Researcher: The target is a DNA primase/polymerase bifunctional N-terminal domain-containing protein from Micromonosporaceae, and the design is a 63-residue minibinder.

Target sequence: MRWTLRPFTSFERLRLRRAAGRFAGHGWPVTPGAYLAGRRFACDRAGCPTTGCHPADEHWERTASADPARIRRWWRRRPHAVLLATGHTFDALEVSAFLGLRVLGATRLHAGLGSTPPRVRGPVAVTPTARWMFLVRPGDPLRPELEERLDVVRHGPGSWVPAPPTRLPEGPVRWMVAPHECRWRLPDSYAVQAMLVDALGARRPATRALPRRPSTLHHAA

Starting design: DEELERAEMLYRIVESPLPPSERMELLRRRLAELEAAGKGDSEEAEVIRDILAIYEELRRARR

Predicted structure:
């Protein structure tokens, strides 16, 4: 019996609940995910075959909420992953880390040298599997230039993304640009997409035609 | 893992509070290291070159 493991669950649960409450306080819909037990996710549903990150509630799309009372109830017992339901308050554009770096680097240089207004600044999260998630205003589909690439994913209605301080087996989800740094404002999706298209036009070939194995972010559909 | 770690190192340079010219000098040093290690064709090296090219274009255009 390992004597040091019990207190981690209580502190982790409260930290996750506090973060969920913060997102909900800004009107971002939250749903509790399966909780990480060792290296696998558990949701307490009988016969659930899913061992990756996923919503704990089968009907999560209907029950996702910004209600503080629901948040307190959901995180009462388990350190559920904090999942953000996309498609209503915001969409998420998921890209590779290096594509994300090109966009942020270009944005920072334009802002610092005064050539283009920084209309693309918004929250950016990163997964421990090197996926960057740009949070943007909802509703706009991917432009054709992005839709044909398998390394760019739009999370809209019917989808979700994990949010800090959720931990995946590979490590924590973190903010590259935290919501408070943008005063919780979201950029226009097409403005961010234009930056992504420009970054791809630097003659980088498409990295993958098809995903080889599912990621936790790709199972939301 | 190593790719994520490299991306994070580049992020720290790109987002550092240093002046743009000093950030670019750090990127140039990193690029030279990658080239000397035979990694000049890596995605990391490609990203560094793209950022440096944007800087030079903007610097020339400030007139």
């Amino acid at each position: 019996m390992r004597w040091t493991l019990r207190p981690f669950t209580s502190f982790e649960r409260l930290r996750l609940r506090r973060a969920a409450g913060r997102f909900a306080g800004h009107g971002w819909p939250v749903t509790p995910g399966a909780y990480l037990a060792g290296r696998r996710f558990a949701c307490d549903r009988a016969g659930c075959p899913t061992t990756g990150c996923h919503p704990a509630d089968e009907h999560w799309e209907r029950t996702a909420s910004a209600d503080p009372a629901r948040i307190r109830r959901w995180w009462r017992r388990r350190p559920h992953a904090v999942l953000l339901a996309t498609g209503h308050t915001f969409d998420a554009l998921e890209v590779s880390a290096f594509l994300g770096l090109r966009v942020l680097g270009a944005t920072r240089l334009h802002a610092g040298l005064g050539s283009t207004p920084p209309r693309v600044r918004g929250p950016v999260a990163v997964t421990p599997t090197a996926r960057w998630m740009f949070l943007v205003r909802p509703g706009d589909p991917l432009r054709p230039e992005l839709e044909e690439r398998l390394d760019v994913v739009r999370h809209g209605p019917g989808s979700w993304v994990p949010a800090p301080p959720t931990r995946l087996p590979e490590g924590p989800v973190r903010w590259m640009v935290a919501p408070h740094e943008c005063r919780w404002r979201l950029p226009d999706s097409y403005a961010v997409q234009a930056m992504l298209v420009d970054a791809l036009g630097a003659r980088r070939p498409a990295t993958r035609a098809l995903p080889r194995r599912p990621s936790t972010l790709h199972h939301a559909a | 893992d190593e790719e994520l770690e490299r991306a994070e190192m580049l992020y720290r340079i790109v987002e550092s509070p240093l002046p743009p010219s000093e950030r670019m000098e750090l990127l140039r040093r990193r690029l030279a290291e990658l080239e000397a290690a035979g990694k000049g064709d890596s995605e990391e090296a490609e990203v560094i070159r793209d950022i440096l090219a944007i800087y030079e274009e903007l610097r020339r255009a400030r007139r």

How does the binder sit?

Modeller: Its first and third helices lie against a helical stretch of the target, from F98 to L113. Helix 1 also reaches the target's P128 loop and strand residues W132 and M176. All these complexes are computed models, and each outcome is a prediction from them rather than a measurement.

Researcher: How does a candidate with R23K/D50E fare?

Modeller: Predicted binding is greatly reduced. Originally, R23 in binder helix 2 lies against the similarly charged target R108, while D50 in helix 3 forms a salt bridge with target R102. Both mutations preserve charge, yet the candidate cannot be placed reliably, and neither can be blamed individually.

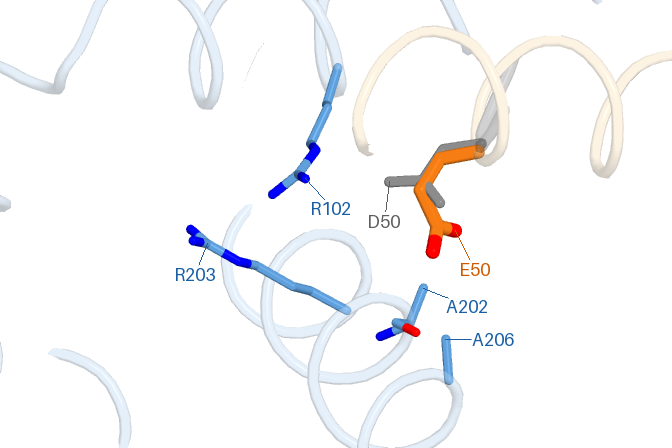
D50E is shown with the old side chain gray, the new one orange, and target R102, A202, R203 and A206 blue. The close-ups each come from a single predicted structure, whose polar contacts are dashed; a bond that most other predictions lack is treated as absent in the text.

Researcher: What about V14N on the starting design?

Modeller: It comes out far behind in the prediction. V14, in helix 1, touches target L104, and its backbone hydrogen-bonds to target R108. With asparagine, no dependable arrangement emerges. A polar amide probably suits that hydrophobic contact poorly.

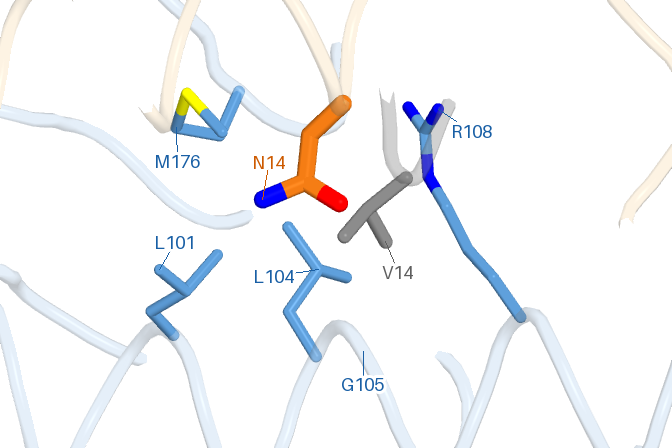
V14N is shown with target L101, L104, G105, R108 and M176.

Researcher: And L58F?

Modeller: This candidate is predicted to bind much more weakly than the start. L58, near the end of helix 3, rests against target L109, H110 and L113. Phenylalanine may fit that patch badly despite being hydrophobic, but its modelled position is too uncertain to show why.

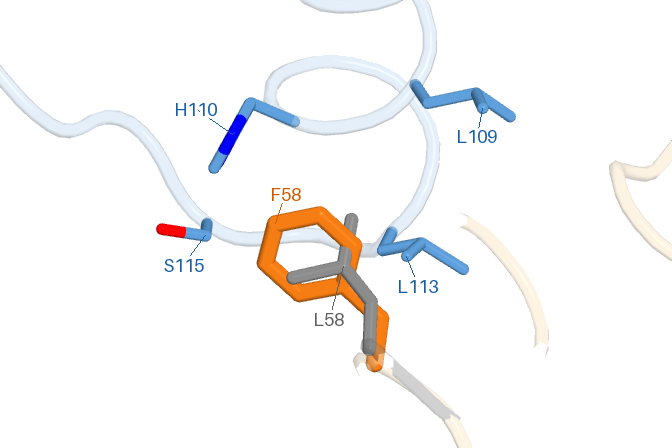
L58F appears beside target L109, H110, L113 and S115.

Researcher: What happens with D1S/I51F?

Modeller: Predicted binding is improved, making this the best design so far. In helix 3, I51 only grazes target L101 and L109, whereas F51 settles against both, plus R102 and G105. At the binder's tip, D1 has no lasting contact, while S1 brushes target P128 and A130. The ring plausibly fills space over the glycine, which has no side chain, though the two mutations' effects cannot be separated.

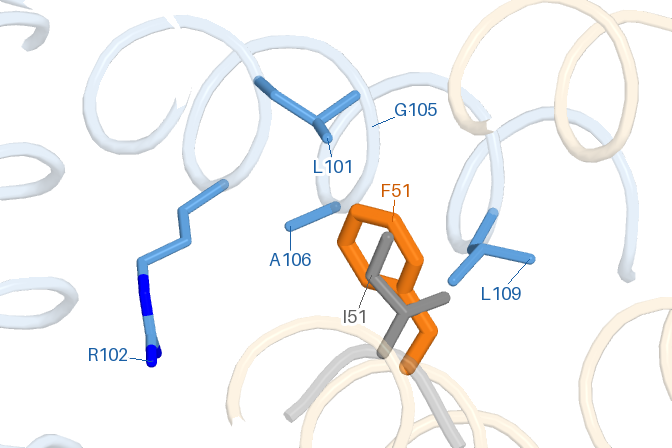
I51F is drawn among target L101, R102, G105, A106 and L109.

Researcher: Keeping those two, what does V47E do?

Modeller: It falls behind in the prediction. V47, in helix 3, nestles against target F98, L101 and R102. Glutamate makes a salt bridge to R102 instead, and the binder sits differently. The charge pair apparently fails to repay the lost nonpolar packing.

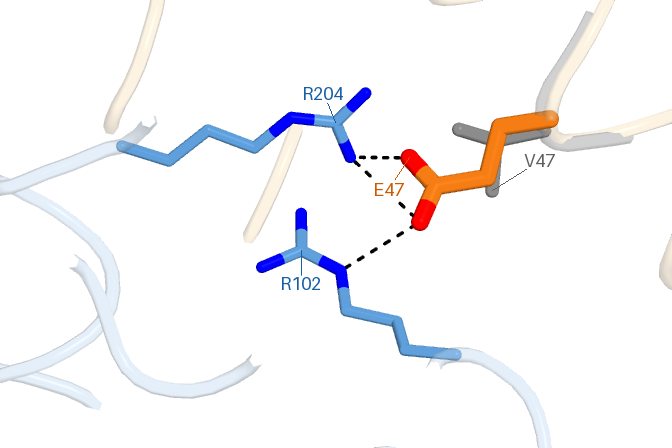
V47E is shown with target R102 and R204, with the old binder overlaid on the new pose.

Researcher: And V47L at the same position?

Modeller: Predicted binding is sharply reduced, so valine stays. Leucine meets the same target residues, but over in helix 1, binder E3 loses target A97, and binder A7 loses target F98 and L101. The larger side chain may nudge that neighbouring helix away.

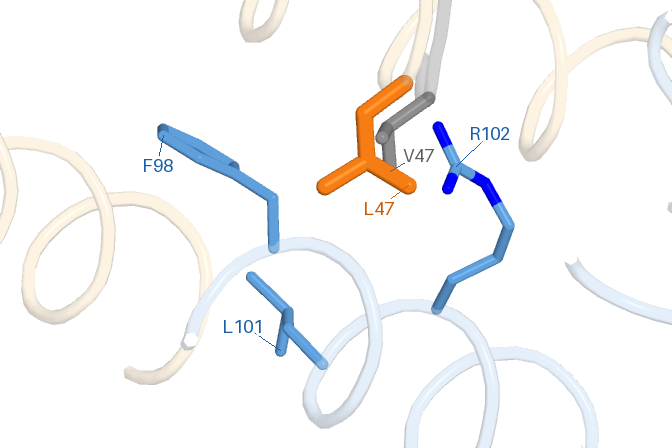
V47L appears with target F98, L101 and R102.

Researcher: How does Y11S compare?

Modeller: Predicted binding is essentially unchanged, and tyrosine is kept. Y11, in helix 1, spans target L101, L104, G105, R108 and M176, of which serine retains only M176. Binder V14 gains contact with target L101 and a backbone hydrogen bond to R108, and binder E15 reaches target L104. These may compensate, although binder E3 and A7 also lose contacts.

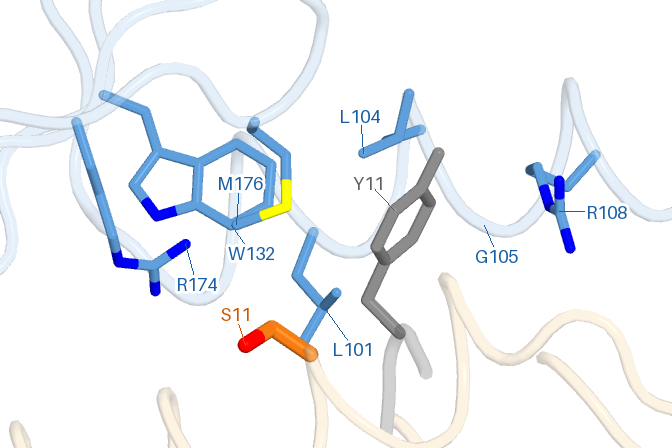
Y11S is shown among target L101, L104, G105, R108, W132 and M176.

Researcher: What about adding D50E alone?

Modeller: It comes out ahead in the prediction and is carried forward. Either acid pairs with target R102, but glutamate's extra carbon may allow better geometry. Binder E43 now also pairs with R102, and binder M24 meets target L109, while V47 loses target F98. The R23K/D50E result could therefore reflect R23K, the combination, or the different parent design.

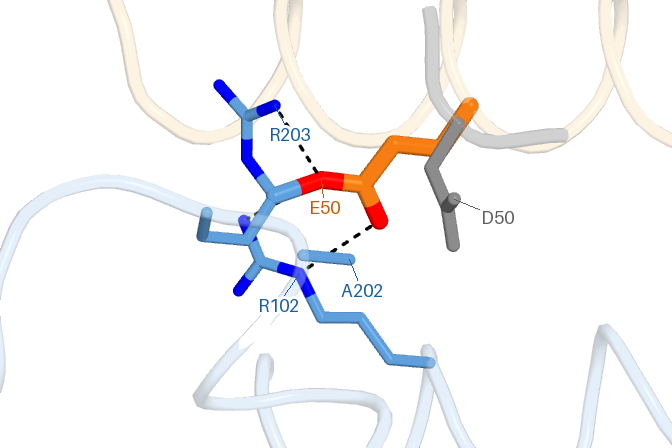
D50E is drawn beside target R102, A202 and R203.

Researcher: Where does L4A land?

Modeller: The candidate is predicted to bind much more tightly and becomes the best design so far. Alanine, like leucine at this helix 1 position, touches target P128 and A130. Binder A7 and Y11 gain contact with target W132, and Y11 with target G105, though some packing elsewhere is lost. The smaller side chain seems to let the helix settle closer to the target's strands.

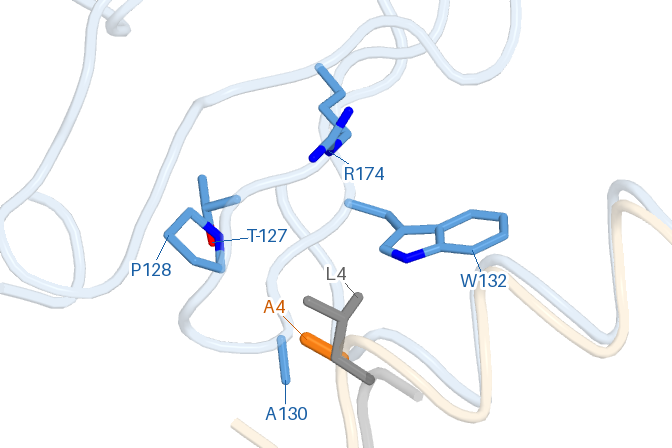
L4A appears with target T127, P128, A130, W132 and R174.

Researcher: With A4 in place, what does Y11H do?

Modeller: It drops far behind in the prediction. Histidine keeps tyrosine's contacts with target L101, L104, W132 and M176, losing only G105, which hardly explains so large an effect. Smaller size alone is no answer either, since serine is tolerated in the design lacking D50E and L4A.

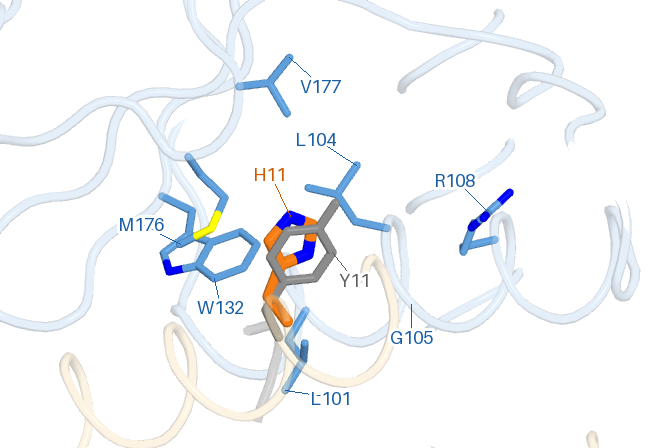
Y11H is shown among target L101, L104, G105, W132 and M176.

Researcher: How about E8I?

Modeller: The prediction is about level with the best design so far. E8, in helix 1, leans on target M176. Isoleucine keeps that contact and adds target V126, while binder E5 forms a salt bridge with target R174. The added hydrophobic contact brings no evident net benefit.

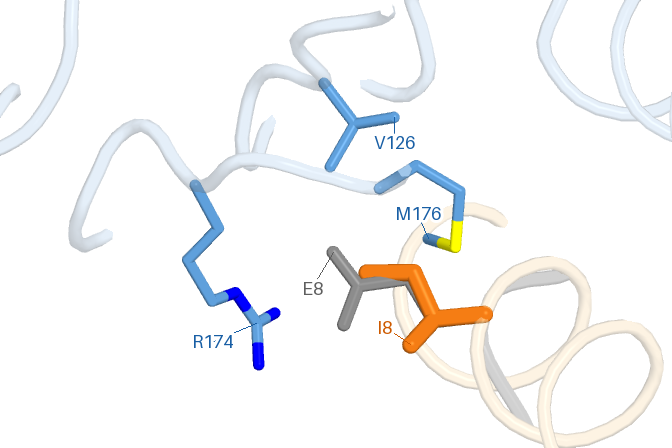
E8I is drawn with target V126, R174 and M176.

Researcher: And E8V?

Modeller: Predicted binding is again about the same. Valine takes over glutamate's contact with target M176, and binder E5 again pairs with target R174, perhaps standing in for the removed acid.

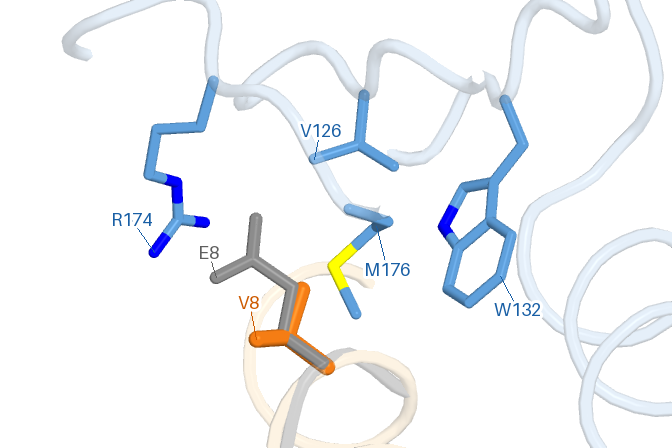
E8V appears beside target V126, W132, R174 and M176.

Researcher: What does E8A give?

Modeller: There is no clear change in predicted binding, so E8 remains. Alanine only skims target W132 and M176, while binder E15 gains a backbone hydrogen bond to target R108. Taken together, these variants suggest that packing at position 8 matters little.

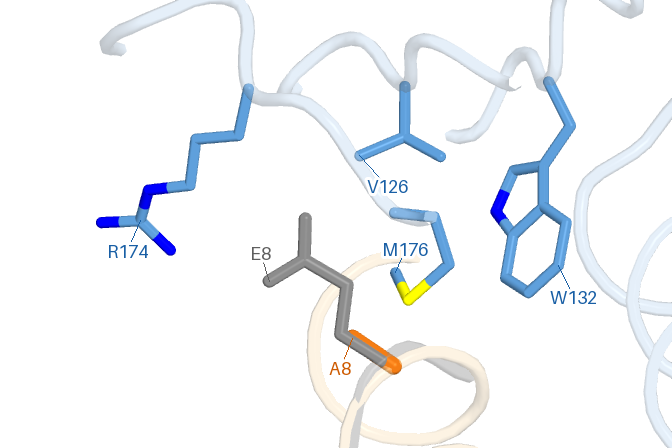
E8A is shown with target V126, W132, R174 and M176.

Researcher: How does E15V/L58H fare?

Modeller: It roughly ties in the prediction and is not adopted. In helix 1, V15 rests on target R108 as glutamate does. H58 gives up leucine's contact with target H110, but stays against L113 and hydrogen-bonds to its backbone. Binder F51 also reaches target A106. Histidine can donate a bond that phenylalanine cannot, which may distinguish it from L58F, though the parent differs and the paired mutations could offset each other.

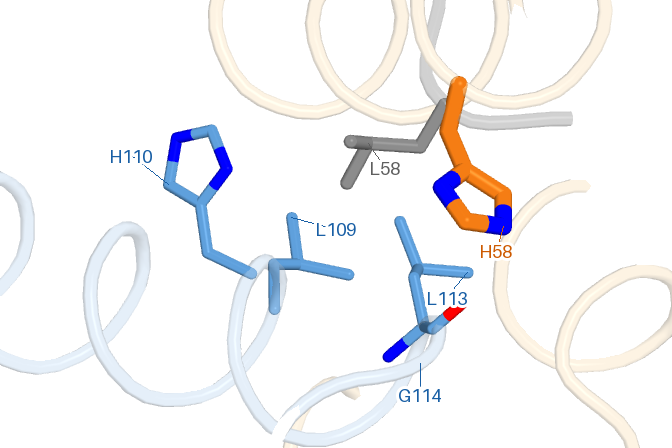
L58H is drawn beside target L109, H110, L113 and G114.

Researcher: And I54L?

Modeller: Predicted binding is effectively unchanged, and isoleucine stays. I54, in helix 3, covers target A106, L109 and H110. Leucine loses H110, but binder L58 picks up target L109 and binder R62 reaches target L113, which looks like an even trade.

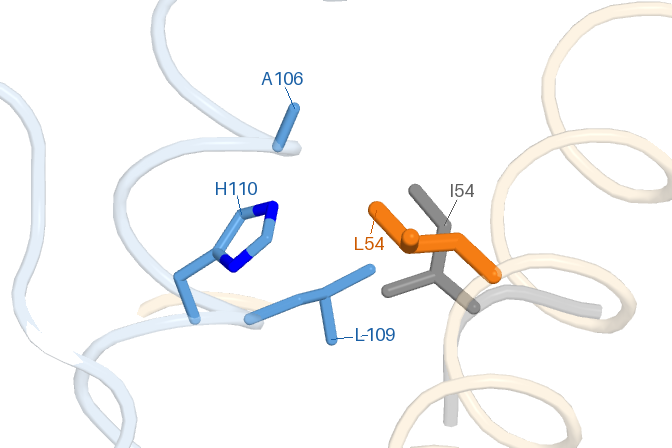
I54L appears with target A106, L109 and H110.

Researcher: Which design is best overall?

Modeller: The one carrying D1S/L4A/D50E/I51F. It is predicted to bind far more tightly than the start, and its interface is modelled with confidence.

Final design: SEEAERAEMLYRIVESPLPPSERMELLRRRLAELEAAGKGDSEEAEVIREFLAIYEELRRARR

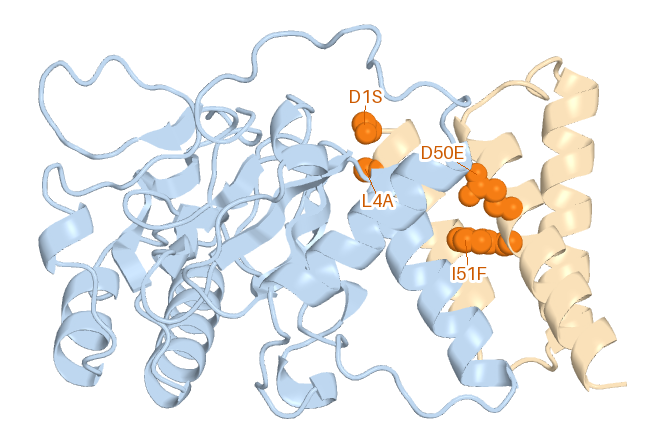
The whole final complex shows the target in pale blue and the binder in pale orange, with the D1S/L4A/D50E/I51F side chains as orange spheres.

Researcher: What does this target want from a binder?

Modeller: The predictions favor a closely fitted hydrophobic face along target F98 to L113. Binder helix 3 supplies valine at 47, phenylalanine at 51 (adopted together with S1), isoleucine or leucine at 54, and leucine at 58, where histidine is tolerated alongside E15V. Beside that face, glutamate is preferred to aspartate at binder position 50, opposite target R102, and binder E46 pairs with target R203.

On helix 1, they favor a small alanine at 4 against target P128 and A130, valine at 14, and tyrosine at 11 spanning the target's helix and strands, although serine is tolerated there in an earlier design. Position 8 accepts acidic, small or branched side chains.

The predictions argue against asparagine at 14, histidine at 11, glutamate or leucine at 47, phenylalanine at 58, and the R23K/D50E pair. Extra hydrophobic bulk appears useful only where the target leaves room for it.